# Side-chain swaps in a nanobody against a Thermoprotei core-binding domain protein

The target was the core-binding (CB) domain-containing protein from Thermoprotei.

Target sequence, possibly a single domain of the protein: MKELILLLAREQGGKEPVKISYRDYLNILSDIKKSTPLDLEVKKIYNAYVEKYVNELVTTRILKILKNKNIPKNTIDSEILKFLNAIIKVYTAILQGKILVSNDYRIPVKVLKNYILDQTIARELKIPQKLKKGEVVLMPLRIALPLHILGFVEVEF

Starting nanobody, numbered sequentially rather than by an antibody scheme: QVQLVESGGGLVQAGGSLRLSCAASRSDDDIDPHGWYRQAPGKQRELVADISSYGSTKYADSVKGRFTIARDNAKNTAYLQMNSLKPEDTAVYYCNADDEEKGGEQLWGQGTQVTVSS

Co-folded model of the target and the binder:
Amino acid sequence: MKELILLLAREQGGKEPVKISYRDYLNILSDIKKSTPLDLEVKKIYNAYVEKYVNELVTTRILKILKNKNIPKNTIDSEILKFLNAIIKVYTAILQGKILVSNDYRIPVKVLKNYILDQTIARELKIPQKLKKGEVVLMPLRIALPLHILGFVEVEF
Amino acid sequence: QVQLVESGGGLVQAGGSLRLSCAASRSDDDIDPHGWYRQAPGKQRELVADISSYGSTKYADSVKGRFTIARDNAKNTAYLQMNSLKPEDTAVYYCNADDEEKGGEQLWGQGTQVTVSS
């Protein structure tokens, strides 16, 4: 797991998230596999340390996103980090009172595109089956965030 | 389209030094130069050096201790410092990069000639 430890050290030593290219990702996984011990008891300890270092890496990267640091454009987790950043911004706006949340965890969104939902999905989510461009709809937060990121709705704040 | 530009090649006497550099033909954050390969006449292209974005390096056994790969992440440029050059190092040296916008498609430079005279 030498490559994983080197990446973690670089991540902990800087203020910005380290770029993890696809090649870097494959090299780390290959190194973990090649370095895995054959003895089952030693292998179990080894895998526990791999998990520990991966958790430290992920935690460090997430803390940088919380501090509003720039996301590298071409990292394997760029889309994950963008989603997390979007979630954090909406969460911050809710706690600031800029976005009001209903007691059933809905937020107002502006519909950006006409869409007709499956009838069962619309009923389950308790939203209109026909979503009309320009209308404001109360959506469950778990649906509003992905649709906001994809550009189908706008979360007002 | 975007091309890799190698520079720093040429003719040098044995024991001399050269520094190769590799960058995109224009500044483009999507191009990730990371490695150097070489091909001598009648031989297969071989890895010379590679570097990860976090600084981990890999070298061919024939160049260990003589060659050093580095990168400048701000300029998105890879460098190969070649010291104690030998006639056996004579080859065309190719830069290798990933095009991150195209899902990590590999890009190759046109190559730069390095000739080491005895």

Every structure here, and every gain, loss or lack of change in binding, was computed rather than measured.

## 1. D32Y

The first variant carried D32Y in CDR1, and its predicted effect was neutral. Binder Asp32 had formed a salt bridge with target Lys19, whereas tyrosine rested against that lysine. A backbone hydrogen bond from binder Asp29 to target Asn74 also disappeared. The new packing may have roughly offset the lost polar contacts, and the starting design was kept.

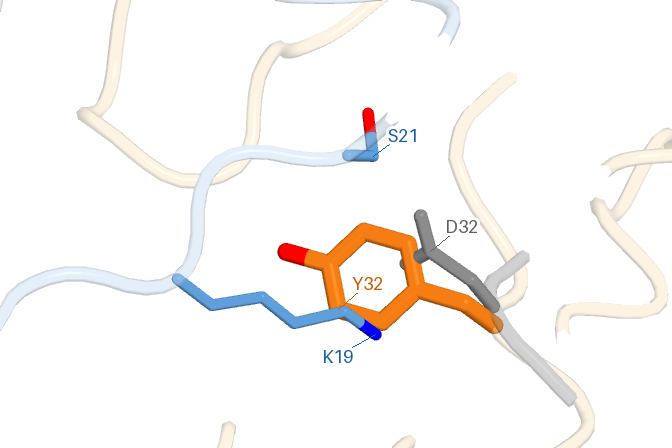
D32Y beside target Lys19 and Ser21, with the old side chain in gray, the new one in orange and target residues in blue. Dashes in these pictures mark polar contacts in a single prediction; only those that persist from model to model count as bonds in the text.

## 2. Y54H

The CDR2 swap Y54H was expected to reduce affinity sharply. Binder Tyr54 had hydrogen-bonded to target Glu3 and nestled among the target's helical residues Leu6, Leu7, Arg10, Asp24 and Ile28. With histidine, the nanobody could not be placed reliably on the target. The smaller, more polar ring probably covered this partly hydrophobic patch poorly, and tyrosine stayed.

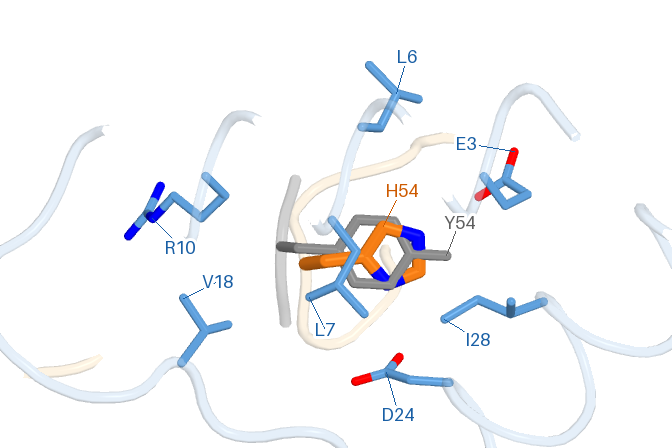
Y54H laid onto the earlier design's pose, among target Glu3, Leu6, Leu7, Arg10, Val18, Asp24 and Ile28.

## 3. D30K and Y54V

With D30K and Y54V together, the variant was expected to be a much weaker binder. No dependable model of the complex emerged. Binder Asp30 had formed a salt bridge with target Lys73 and a hydrogen bond with Asn74, so lysine could have turned attraction into repulsion. Valine lacked both the reach and the hydroxyl of binder Tyr54. The effects could not be separated, and both swaps were dropped.

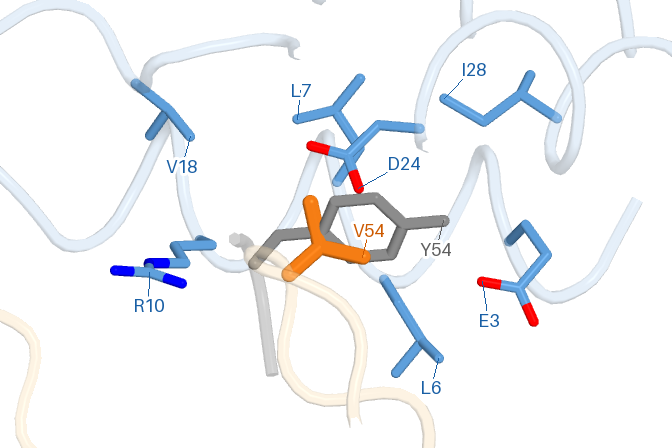
Y54V with target Glu3, Leu6, Leu7, Arg10, Val18, Asp24 and Ile28.

## 4. D30W

D30W in CDR1 was expected to leave affinity about the same. Tryptophan lay against target Lys73 and Asn74, replacing the aspartate's salt bridge and hydrogen bond, while binder Glu100 gained a salt bridge to target Lys19. A negative charge at position 30 therefore appeared replaceable, at least with these compensations. The starting sequence remained the best design so far.

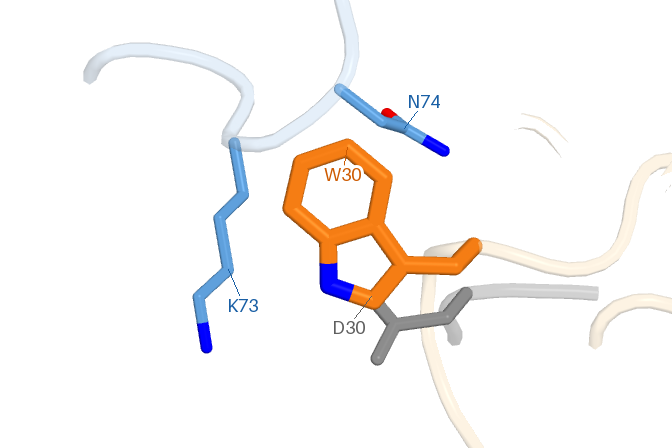
D30W next to target Lys73 and Asn74.

## 5. S52D

For S52D in CDR2, the predicted effect was strongly negative. Binder Ser52 had only grazed target Asp24, and the aspartate variant had no trustworthy bound arrangement. A short, branched polar group may have fitted badly here, with repulsion from target Asp24 as a possible further cost. The swap was discarded.

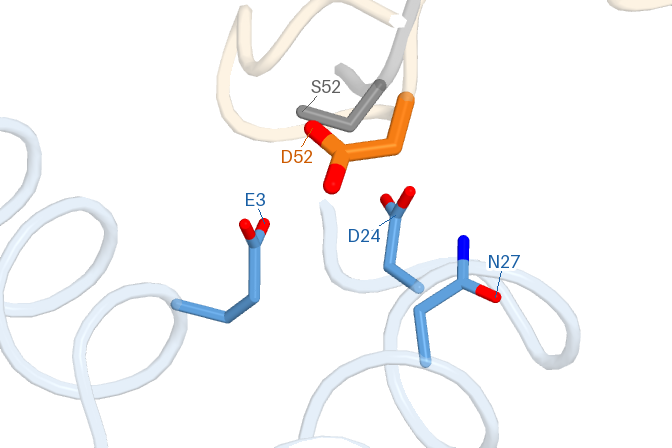
S52D superimposed on the earlier design's pose, near target Glu3, Asp24 and Asn27.

## 6. S53G

The neighboring swap S53G was expected to enhance affinity. Binder Ser53 had hydrogen-bonded to target Asp24 and to the backbone of target Lys19; glycine kept only the bond from its own backbone to Asp24. Binder Tyr54 gained packing against target Glu3, but binder Asp29 lost its backbone bond to target Asn74, and binder Asp32 lost its salt bridge to target Lys19.

These contacts alone did not explain the gain. Glycine may have eased the CDR2 turn or let it settle closer to the target. This variant became the best design so far.

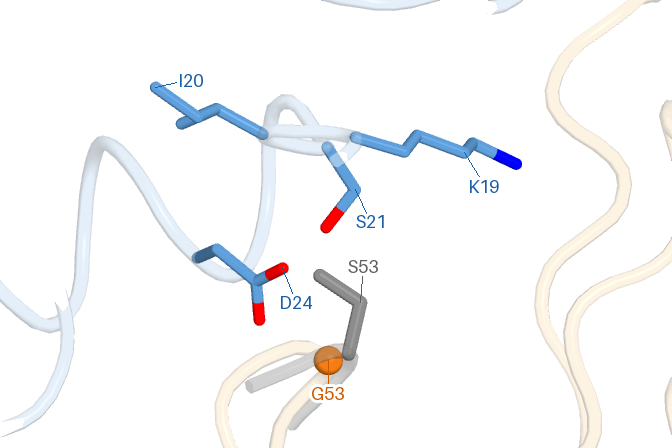
S53G alongside target Lys19, Ile20, Ser21 and Asp24.

## 7. E100L

Adding E100L in CDR3 made no appreciable difference to predicted binding. Binder Glu100 had leaned on target Lys19 and Asn74, and leucine retained only the Asn74 contact. The hydrophobic side chain found no new partner, which may be why it brought no benefit. It was not carried forward.

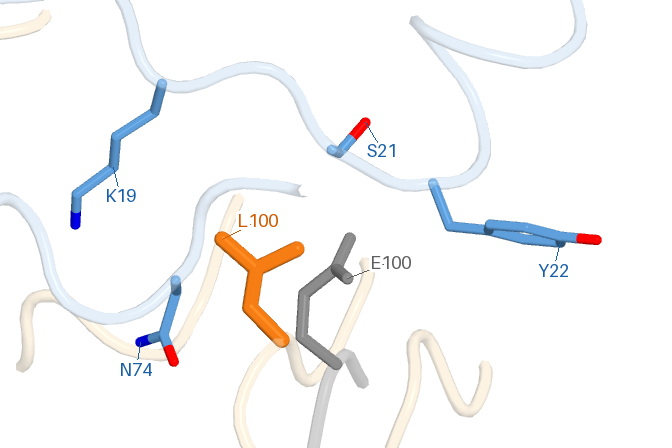
E100L near target Lys19, Ser21, Tyr22 and Asn74.

## 8. Y54W and E100P

The variant combining Y54W and E100P was expected to be a weaker binder than the best design so far. Tryptophan preserved most of the tyrosine's packing and its hydrogen bond to target Glu3, but lacked the bond to target Asn27 that tyrosine made in that design. Proline lost touch with target Lys19 and scarcely reached Asn74.

Elsewhere, binder Asp32, His34 and Asp98 gained polar contacts with target Lys19, Arg23 and Ser21, respectively, while binder Asp30 lost its hydrogen bond to target Asn74. Either swap could have caused the decline, and neither was kept.

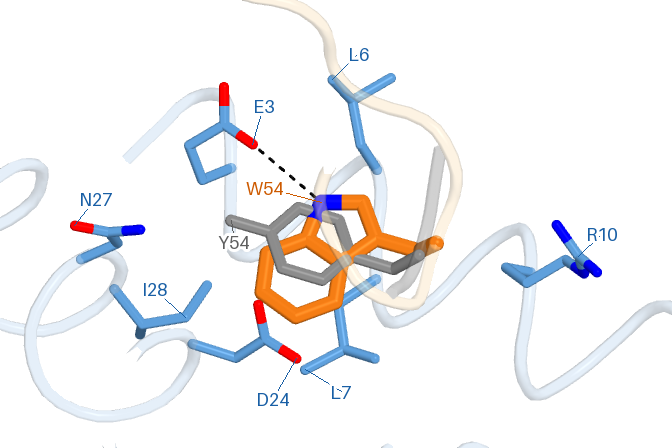
Y54W among target Glu3, Leu6, Leu7, Arg10, Asp24, Asn27 and Ile28.

## 9. Y54Q and G55D

Together, Y54Q and G55D had a large negative predicted effect. The variant's position on the target was too uncertain for contacts to be assigned. Glutamine removed the aromatic ring that had covered target Leu6, Leu7 and Ile28. Binder Gly55 had just brushed target Arg10, and although aspartate could in principle pair with arginine, it might also have strained the turn. The cause stayed unresolved, and both swaps were set aside.

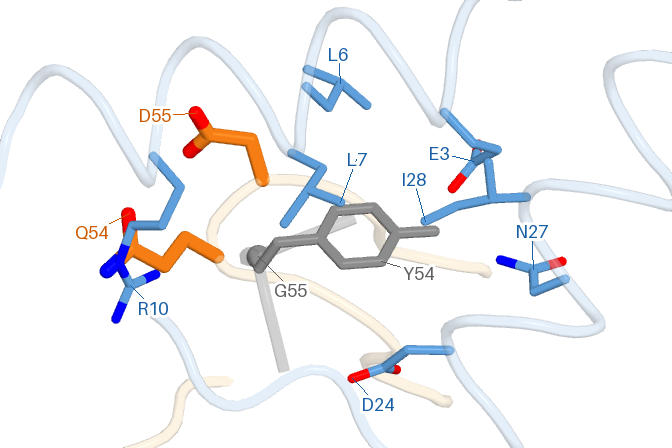
Y54Q and G55D laid onto the earlier design's pose, with target Glu3, Leu6, Leu7, Arg10, Asp24, Asn27 and Ile28.

## 10. H34Q and S52Y

H34Q in CDR1 and S52Y in CDR2 gave a variant expected to be a stronger binder. Glutamine lay against target Arg23, as histidine had. Where serine had made only glancing contact, binder Tyr52 spread across target Arg23, Asp24 and Asn27 and hydrogen-bonded to Asn27. New hydrogen bonds also joined the backbone of binder Ile51 to target Arg23, and binder Lys58 to target Asn27.

Fuller coverage of this helix plausibly helped, though neither swap was introduced alone. Both joined S53G in the best design so far.

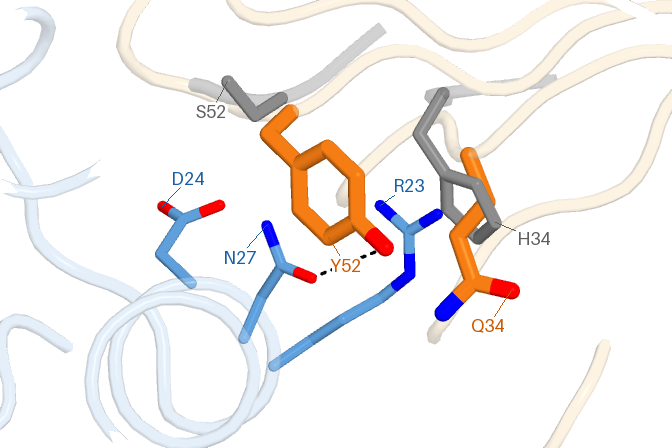
S52Y and H34Q with target Arg23, Asp24 and Asn27.

## 11. Y52N

Y52N was expected to reduce affinity greatly. It removed the ring that had covered target Arg23, Asp24 and Asn27, and no credible complex was obtained. Lost packing was probably only part of the reason, since the small serine had been tolerated earlier. The similarly shaped aspartate and asparagine both fared badly, suggesting a poor fit for short, branched polar groups regardless of charge. Binder Tyr52 was retained.

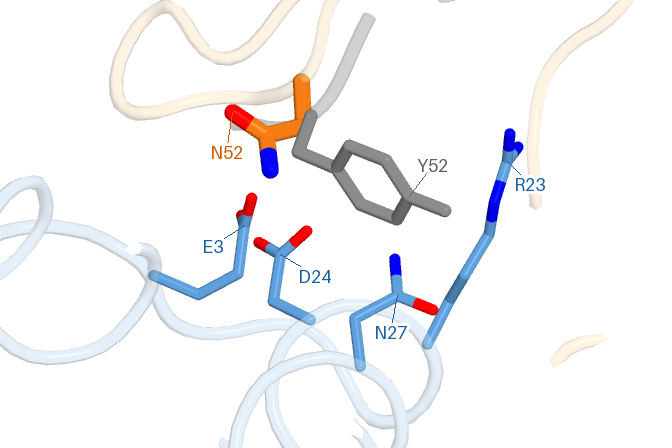
Y52N beside target Glu3, Arg23, Asp24 and Asn27.

## 12. E100V

The predicted effect of E100V was positive. In the best design so far, binder Glu100 had formed a salt bridge with target Lys19 and rested on Asn74. Valine instead tucked against target Tyr22, Asn74, Thr75 and Ile76, and its backbone hydrogen-bonded to Asn74. Binder Asp32 took over the pairing with target Lys19. Binder Asp30 exchanged its salt bridge to target Lys73 for backbone bonds to Lys19 and Asn74, while binder Ile51 lost its bond to target Arg23.

Compact, beta-branched valine may have entered a niche that leucine did not, although leucine had been tried before the swaps at positions 34 and 52. E100V was carried forward.

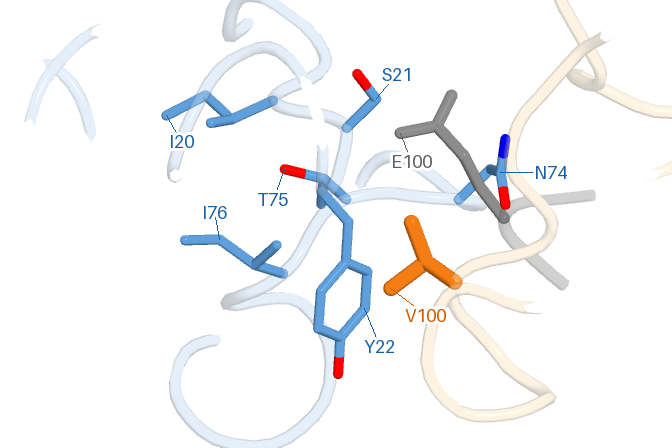
E100V with the old binder laid onto the new pose, near target Ile20, Ser21, Tyr22, Asn74, Thr75 and Ile76.

## 13. N96W

With N96W in CDR3, the nanobody was expected to be a weaker binder. Binder Asn96 had hydrogen-bonded to target Arg23, whereas tryptophan only pressed against it. Binder Gln34 lost contacts with target Arg23 and Asp24, and binder Tyr52 lost its hydrogen bond to target Asn27. The bulky ring seemed to disturb the polar network around the arginine, despite new contacts from binder Asp30, Asp50 and Asp98. Asparagine stayed.

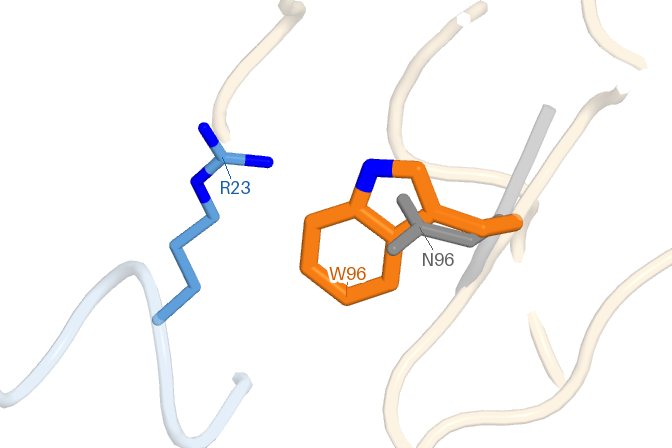
N96W next to target Arg23.

## 14. I31G

I31G in CDR1 had a negative predicted effect. Binder Ile31 had only skimmed target Asn74, and glycine made no lasting contact. However, neighboring Asp30 lost its backbone bond to target Lys19 and its packing against Lys73. Binder Gln34 also lost a hydrogen bond to target Ser21, though binder Ile51 regained its bond to target Arg23. Isoleucine may have supported the loop's shape, and it was kept.

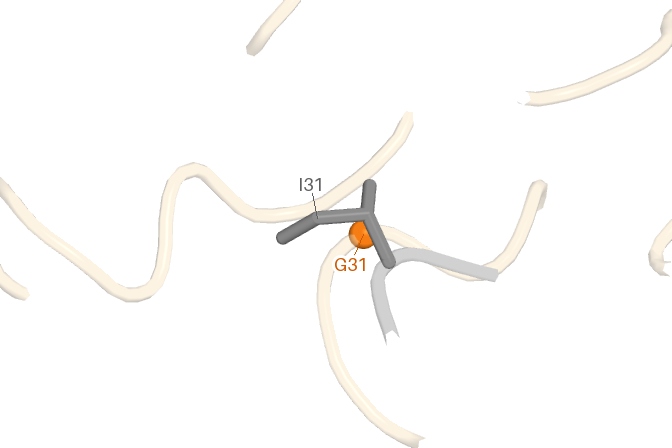
I31G with the old binder laid onto the new pose and no target residue near enough to draw.

## 15. G35R and D98T

Pairing G35R with D98T was expected to reduce affinity substantially. Arginine at binder position 35 came up against target Arg23, bringing like charges together. Binder Asp98 had formed a salt bridge with that target arginine, lain along Ser21, Tyr22 and Arg23, and hydrogen-bonded to Ser21, Asn74 and the Arg23 backbone. Threonine sustained none of this, and CDR1 contacts shifted as well. Both repulsion and the lost network could have contributed, and neither swap was adopted.

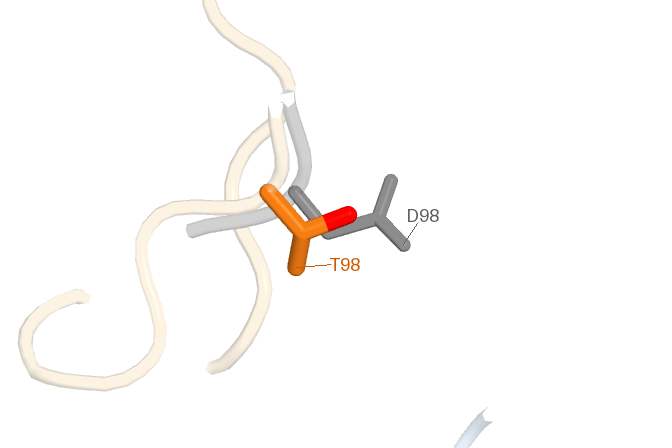
D98T with the old binder laid onto the new pose and no target residue within drawing range.

## The resulting design

The best design overall was variant 12, carrying H34Q, S52Y, S53G and E100V. It was expected to be a much stronger binder than the starting nanobody, and its interface was modelled with moderate confidence.

Final sequence: QVQLVESGGGLVQAGGSLRLSCAASRSDDDIDPQGWYRQAPGKQRELVADIYGYGSTKYADSVKGRFTIARDNAKNTAYLQMNSLKPEDTAVYYCNADDVEKGGEQLWGQGTQVTVSS

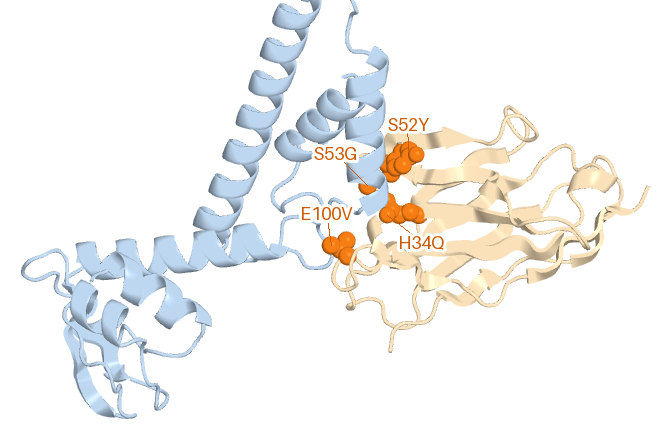
The whole final complex, with the target in pale blue, the binder in pale orange and the side chains that differ from the start as orange spheres.

## What the predictions favored

Against the target's helices, the predictions favored a CDR2 with tyrosines flanking a glycine. Binder Tyr54 covered target Leu6, Leu7 and Ile28 while hydrogen-bonding to Glu3 and Asn27. Binder Tyr52 covered target Arg23, Asp24 and Asn27, and binder Gly53 bonded to Asp24 through its backbone.

Around target Arg23, the favored design placed acidic binder residues at positions 50 and 98 and amides at 34 and 96, though of these only Asn96 was probed alone. Binder position 100 favored a compact hydrophobic side chain, valine, against target Tyr22 and Ile76. In CDR1, Ile31 was worth keeping, while the aspartates at 30 and 32 each tolerated an aromatic replacement in the starting design.

The predictions argued against histidine at binder position 54, aspartate or asparagine at 52, tryptophan at 96 and glycine at 31. With less certainty, because the swaps came in pairs, they also disfavored the other replacements tried for Tyr54, removal of Asp98 and added positive charge beside target Arg23.